Effects of edits to a minibinder designed against a bacterial UPF0175 family protein

The target was a bacterial protein of the UPF0175 family, possibly a single domain of it. Its site combined a polar, positively charged patch with aromatic and aliphatic side chains from helices and loops.

Target sequence: MKTVEIELEDELTGVLLQLNQPLQLSIRELIVLELYRQGKISSGKAGQILNMPRFEFIHYASRLGIPFFAMTKEEWETEKEAIKAL

Starting binder, 91 residues: SSEENARAIEELIRRVEGASRELRRTGSLRGFKKAIRRHLEDFLSKFSEENPPVTQLVKGGIKELVSFISEDPLGEAEFFIEVLKIALSML

Initially, helix 2 of the binder lay against target Trp76, Ile83 and Leu86. Helix 3 shared that surface and extended across target Phe69 and Met71 to the polar patch around Ser42, Ser43 and Arg54. Helix 4 met target Arg54, Phe55 and Ile58.

All structures and effects were computed, and none was measured by experiment. Each trial modified the best design so far, called the baseline, and edits were carried forward only where stated. Edits always refer to binder positions.

1. Predicted affinity following L57G and E64W turned out lower. Binder Glu64 had hydrogen-bonded to the side chain and backbone of target Ser43 and formed a salt bridge with target Arg54, while binder Leu57 had grazed target Phe69. The variant could not be placed reliably. Lost polar bonds or a helix weakened by glycine may have been responsible.

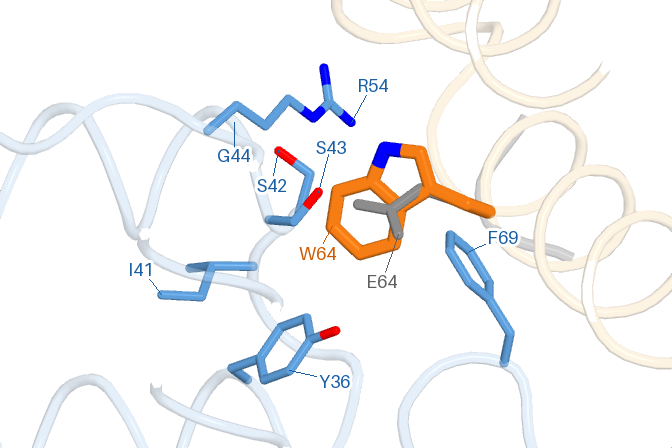
E64W, overlaid on the earlier design's pose, with the old side chain gray, the new one orange and target residues, including Ser43 and Arg54, blue. Throughout, dashed lines are the polar contacts of just the one model drawn; only those that persist from model to model count as bonds in the text.

2. Judged against the baseline, the modelled hold of the F79L and E82L variant was looser. Binder Phe79 had rested against target Arg54, Phe55 and Ile58, but the smaller leucine reached only Arg54. Binder Leu82 gained packing with target Phe55, and the backbone of binder Gly75 bonded to target Arg54, apparently without making up the difference.

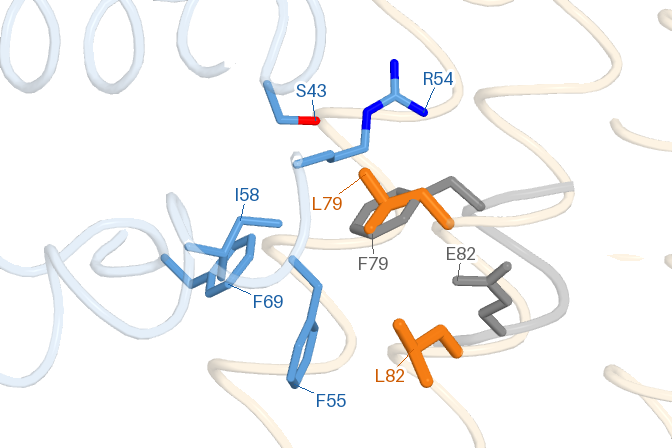
F79L and E82L beside target Arg54, Phe55 and Ile58.

3. In predicted binding, F79W left the binder on par with the baseline. Tryptophan covered the same target residues as phenylalanine, suggesting that either aromatic side chain suited this surface. A new hydrogen bond from binder Gln56 to the backbone of target Met71 brought no evident advantage.

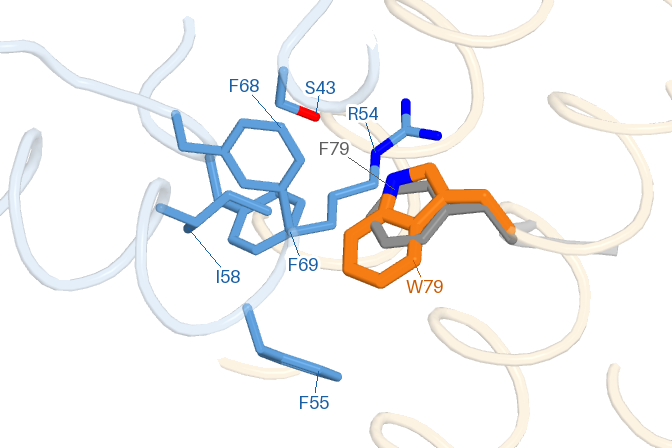
F79W with target Arg54, Phe55 and Ile58.

4. With L40N and F79R, the binder was predicted to hold the target far less firmly. No dependable bound structure emerged. Asparagine replaced a hydrophobic partner of target Ile83, and arginine put a positive charge where a ring had lain against target Arg54. Either could have disrupted the interface.

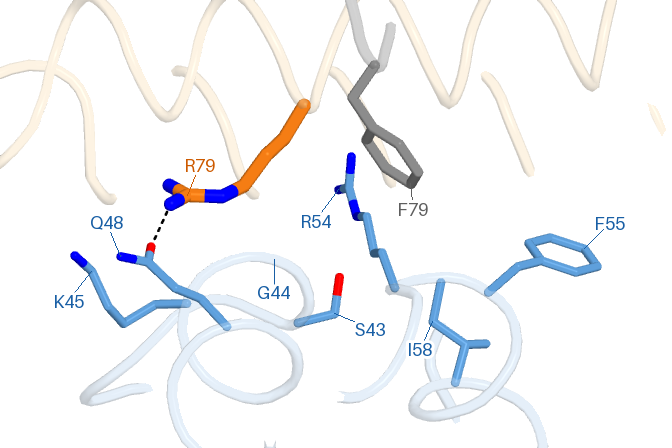
F79R near target Lys45, Arg54 and Phe55.

5. The computed result for I36Y and E76D was a setback. Binder residue 36 still only brushed target Leu86, and the shorter Asp76 kept the salt bridge to target Arg54. Binder Val66 even added contact with target Ile83, so the contacts did not explain the decline.

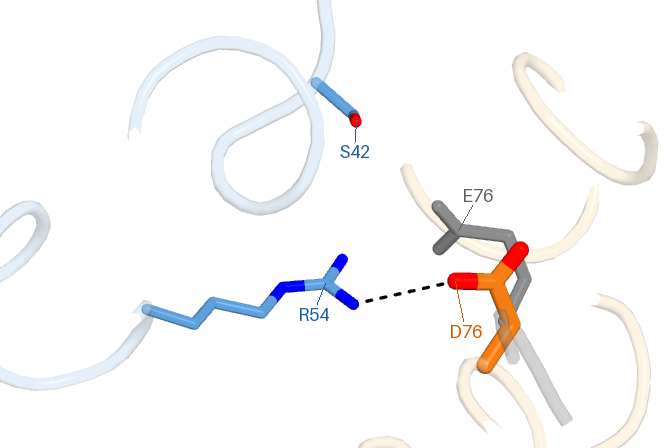
E76D with target Ser42 and Arg54.

6. Modelled affinity following R37K was essentially unchanged. Arginine had leaned on target Leu86. Lysine did likewise, while also lying against target Lys84 and hydrogen-bonding to its backbone. Despite the additions, the two long, basic side chains appeared interchangeable in this design.

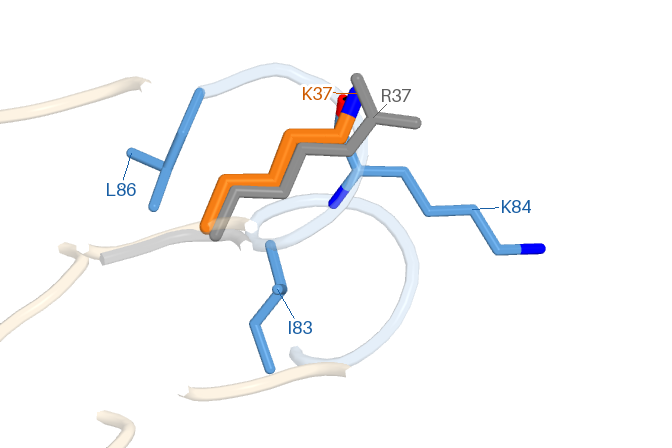
R37K beside target Ile83, Lys84 and Leu86.

7. Relative to the baseline, the predicted hold of the V83I variant was neither firmer nor looser. Valine had made no consistent contact, whereas the larger isoleucine reached target Phe55 and Phe68. The position was therefore within reach of the target, but extra hydrophobic contact seemed to add little.

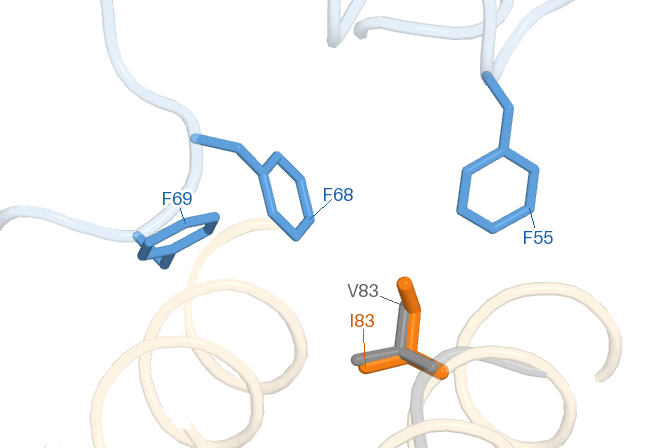
V83I with target Phe55, Phe68 and Phe69.

8. L57W and E64Y made the binder inferior to the baseline in computed binding. Both new aromatic side chains settled against target Phe68, but the bonds from binder Glu64 to target Ser43 and Arg54 disappeared. Their loss or the added bulk may have mattered, and the two edits were not tested separately.

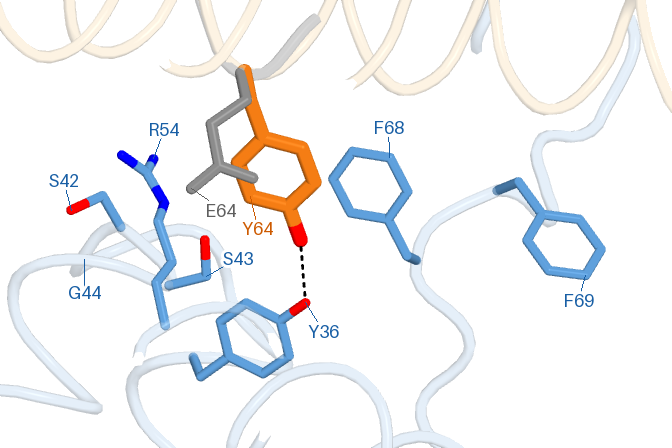
E64Y near target Ser43, Arg54 and Phe68.

9. With E64T, the binder was expected to hold the target about as firmly. Threonine gave up the bonds to target Ser43 and Arg54 and only skimmed target Phe68 and Phe69. Among other shifts, binder Lys63 gained a salt bridge with target Glu79, and binder Gln56 bonded to the backbone of target Met71. These may have compensated, and losing the Glu64 bonds was probably not the whole explanation for trials 1 and 8.

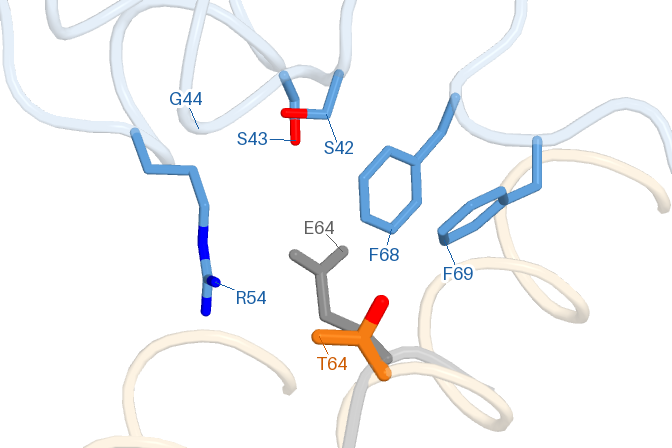
E64T with target Ser43, Arg54, Phe68 and Phe69.

10. F79Y was predicted to be a neutral change. The ring left target Phe55 and Ile58 for Gly44 and Lys45 while staying on Arg54. The tyrosine also hydrogen-bonded to target Gln48 and, through its backbone, to Arg54. Binder Asp72 and Glu82 gained salt bridges with target Lys45 and Arg54, respectively, but binder Glu64 and Glu76 lost theirs, so gains and losses may have cancelled.

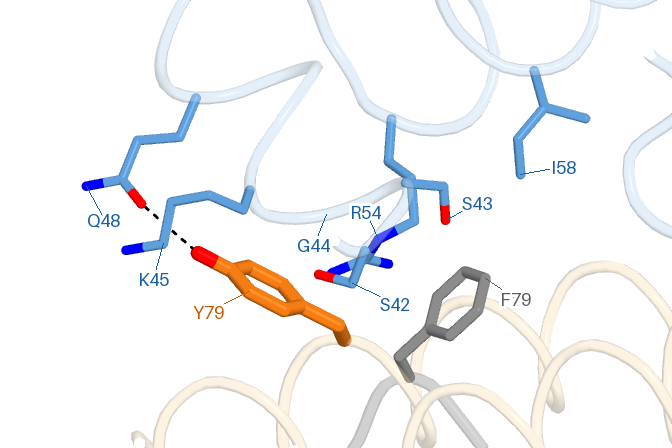
F79Y among target Gly44, Lys45, Gln48 and Arg54.

11. Computed affinity following L40K was lower. Binder Leu40 had sat against target Ile83, and the lysine variant had no well-defined placement. This single edit suggested that charge was poorly tolerated at that hydrophobic contact, consistent with the result of the polar replacement included in trial 4.

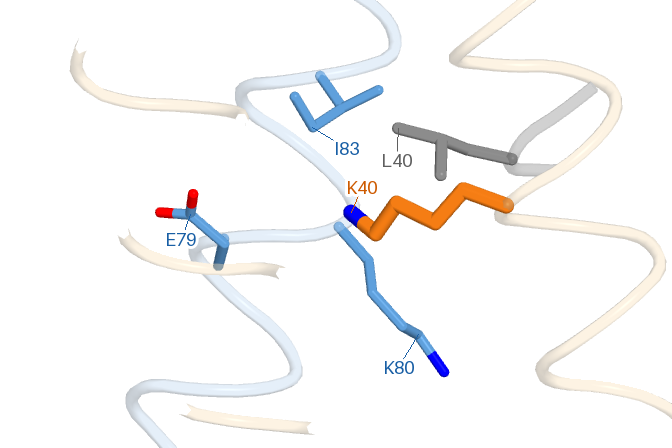
L40K near target Glu79, Lys80 and Ile83.

12. Compared with the baseline, the L57M and F68M variant had a similar predicted hold. Binder Met57 made fuller contact with target Phe69 than leucine had. Binder Met68 kept the former ring's contacts with target Ile41 and Ser42 but not Lys40. Flexible, nonpolar methionines seemed adequate as a pair.

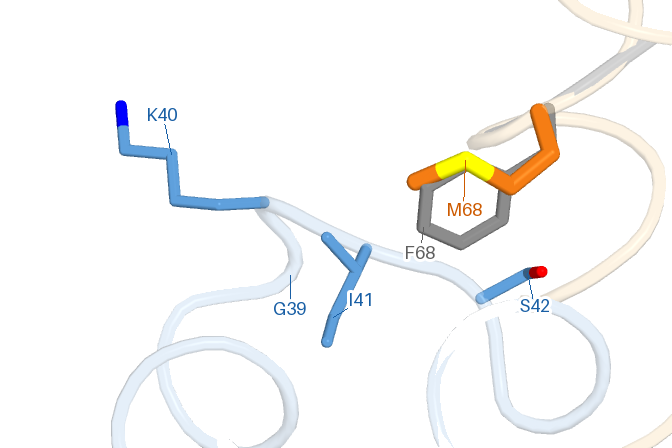
F68M beside target Lys40, Ile41 and Ser42.

13. In modelled binding, E49M left the binder level with the baseline. Glu49, in a binder loop, had made only glancing contact with target Trp76. Methionine lay against the indole ring, a chemically reasonable pairing that yielded no clear benefit.

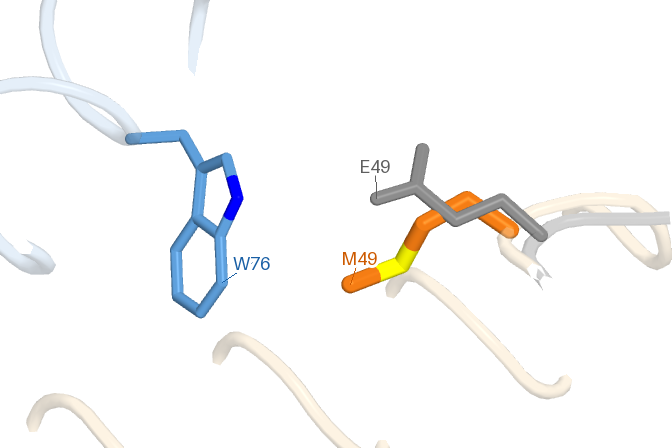
E49M with target Trp76.

14. With R37Y and V83D, the binder was predicted to hold the target far more firmly, and both edits entered the baseline. Binder Tyr37 retained contact with target Leu86, while binder Asp83 formed a salt bridge with target Arg54 from a previously unengaged position. Packing shifted along binder helices 2 and 3, and binder Glu49 gained a hydrogen bond to target Trp76. The new charge pair was a plausible cause, although neither edit was made alone.

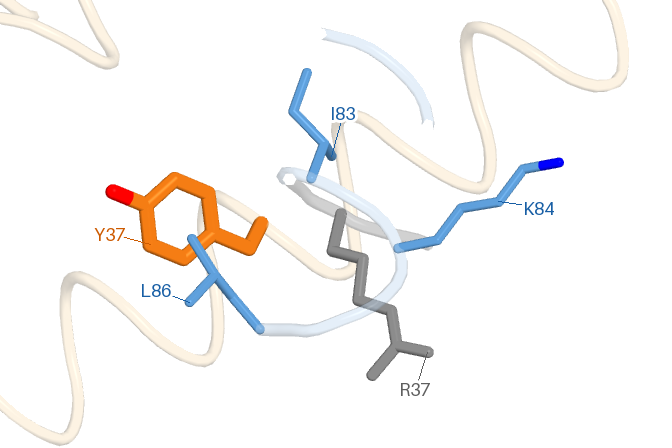
R37Y beside target Ile83, Lys84 and Leu86.

15. The predicted result for E82M was a setback. In the new baseline, binder Glu82 also formed a salt bridge with target Arg54, whereas methionine found no lasting partner. This suggested that the arginine was best served by several acidic neighbours.

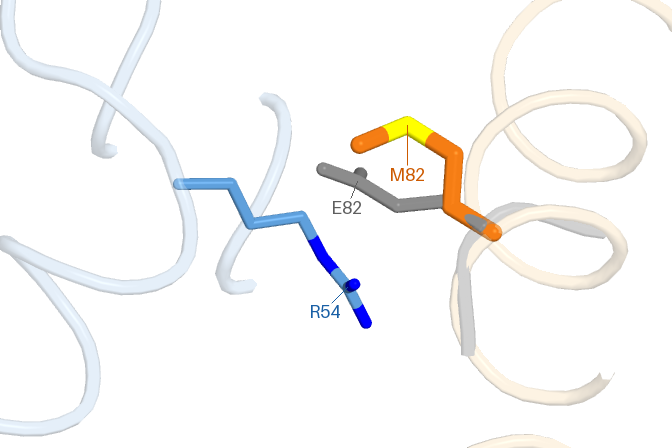
E82M with target Arg54.

16. Expected affinity following L44V and F79L turned out far lower. Binder Val44 preserved leucine's contacts with target Trp76 and Lys80. Binder Phe79 had by now lain against target Gly44 and Arg54, and leucine kept only Gly44. The salt bridge from binder Glu82 to target Arg54 vanished too, as did some helix 3 packing. As in trial 2, removal of the ring was a likely contributor, but a second edit accompanied it.

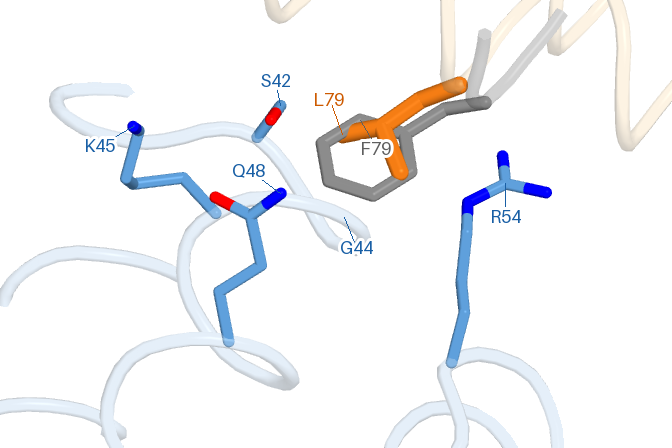
F79L near target Gly44, Lys45 and Arg54.

17. Judged against the baseline, the modelled hold of the Y37K variant was firmer, and the edit was kept. Lysine maintained contact with target Leu86 and added packing with target Lys84 and a hydrogen bond to its backbone. Binder helix 3 gained contacts with target Glu79, Ala82 and Ile83, while several contacts acquired in trial 14 receded. Lysine had merely matched arginine in trial 6, so its advantage may have depended on replacing tyrosine or on binder Asp83 being present.

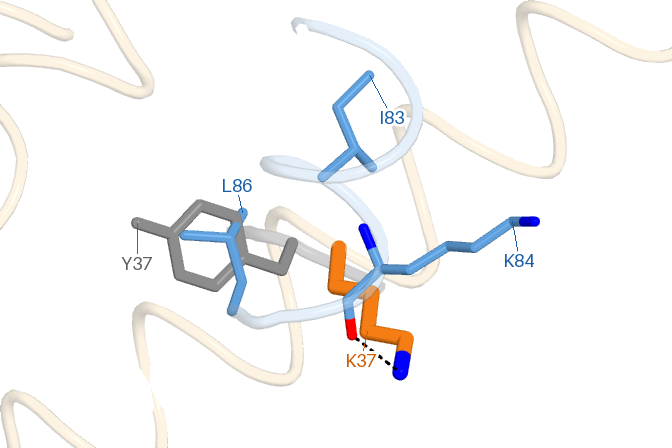
Y37K with target Ile83, Lys84 and Leu86.

18. G60A and F79W made the binder superior to the baseline in predicted binding, and both were carried forward. Alanine, which favors helices more than glycine, turned a marginal contact with target Phe68 into packing. Binder Trp79 kept the contacts with target Gly44 and Arg54, including a hydrogen bond from its own backbone, and extended over target Lys45 and Gln48. Binder Asp72 also gained packing with that lysine. F79W had been neutral in trial 3, so the gain could have reflected alanine, the ring's changed surroundings, or both.

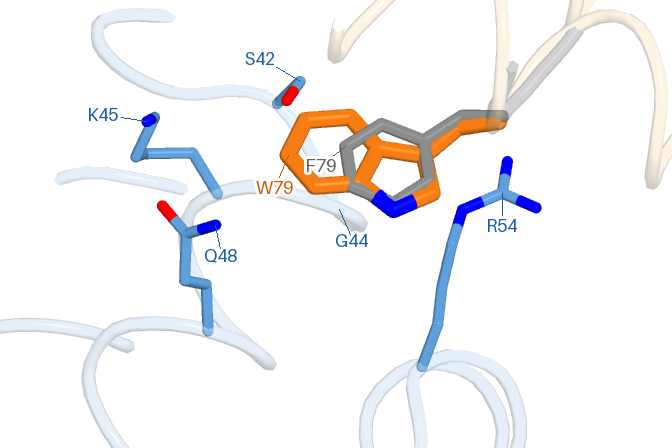
F79W among target Gly44, Lys45, Gln48 and Arg54.

19. With E76S, the binder was computed to hold the target less firmly. Binder Glu76 had by this stage hydrogen-bonded to target Ser42, which serine was presumably too short to reach. Binder Asp72 also lost its packing and salt bridge with target Lys45, suggesting that the glutamate helped position the neighbouring loop.

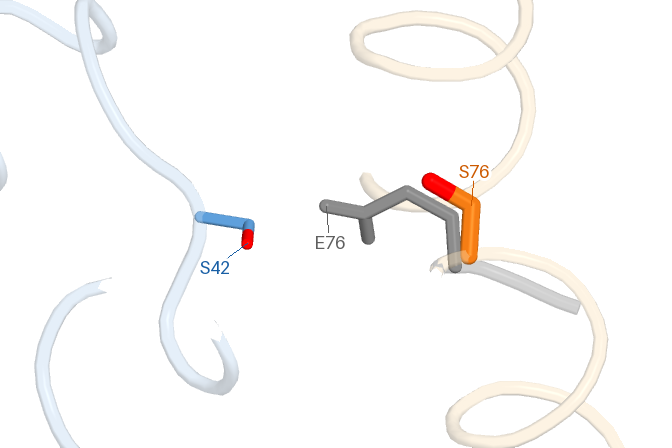
E76S with target Ser42.

The best design came from trial 18 and differed from the start by R37K, G60A, F79W and V83D. Its predicted binding was far better than that of the starting design, and its interface was modelled with confidence.

Final sequence: SSEENARAIEELIRRVEGASRELRRTGSLRGFKKAIKRHLEDFLSKFSEENPPVTQLVKAGIKELVSFISEDPLGEAEWFIEDLKIALSML

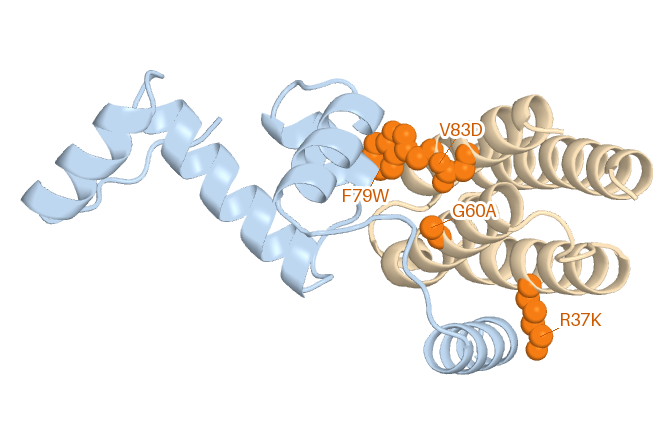
The whole final complex, with the target pale blue, the binder pale orange and side chains that differ from the start as orange spheres.

Overall, the predictions favored acidic binder residues facing the target's basic, polar patch: Glu82 and Asp83 at target Arg54, Asp72 at target Lys45, and a full-length Glu76 at target Ser42. Binder Glu64 joined this network, although threonine was tolerated there in the starting design. They also favored an aromatic ring at binder position 79, ultimately tryptophan, together with alanine at position 60 against target Phe68.

Across the rest of the site, the favored binder placed nonpolar Leu40, Leu44, Ile62 and Val66 against target Trp76, Ala82, Ile83 and Leu86. The long side chains of binder Lys59 and Lys63 covered target Met71, and binder Lys37 reached the backbone of target Lys84. Single edits argued against lysine at binder position 40 and against removing the acids at 76 or 82. Paired edits argued, less conclusively, against leucine or arginine at 79, a smaller residue at 44, and large aromatics at 64.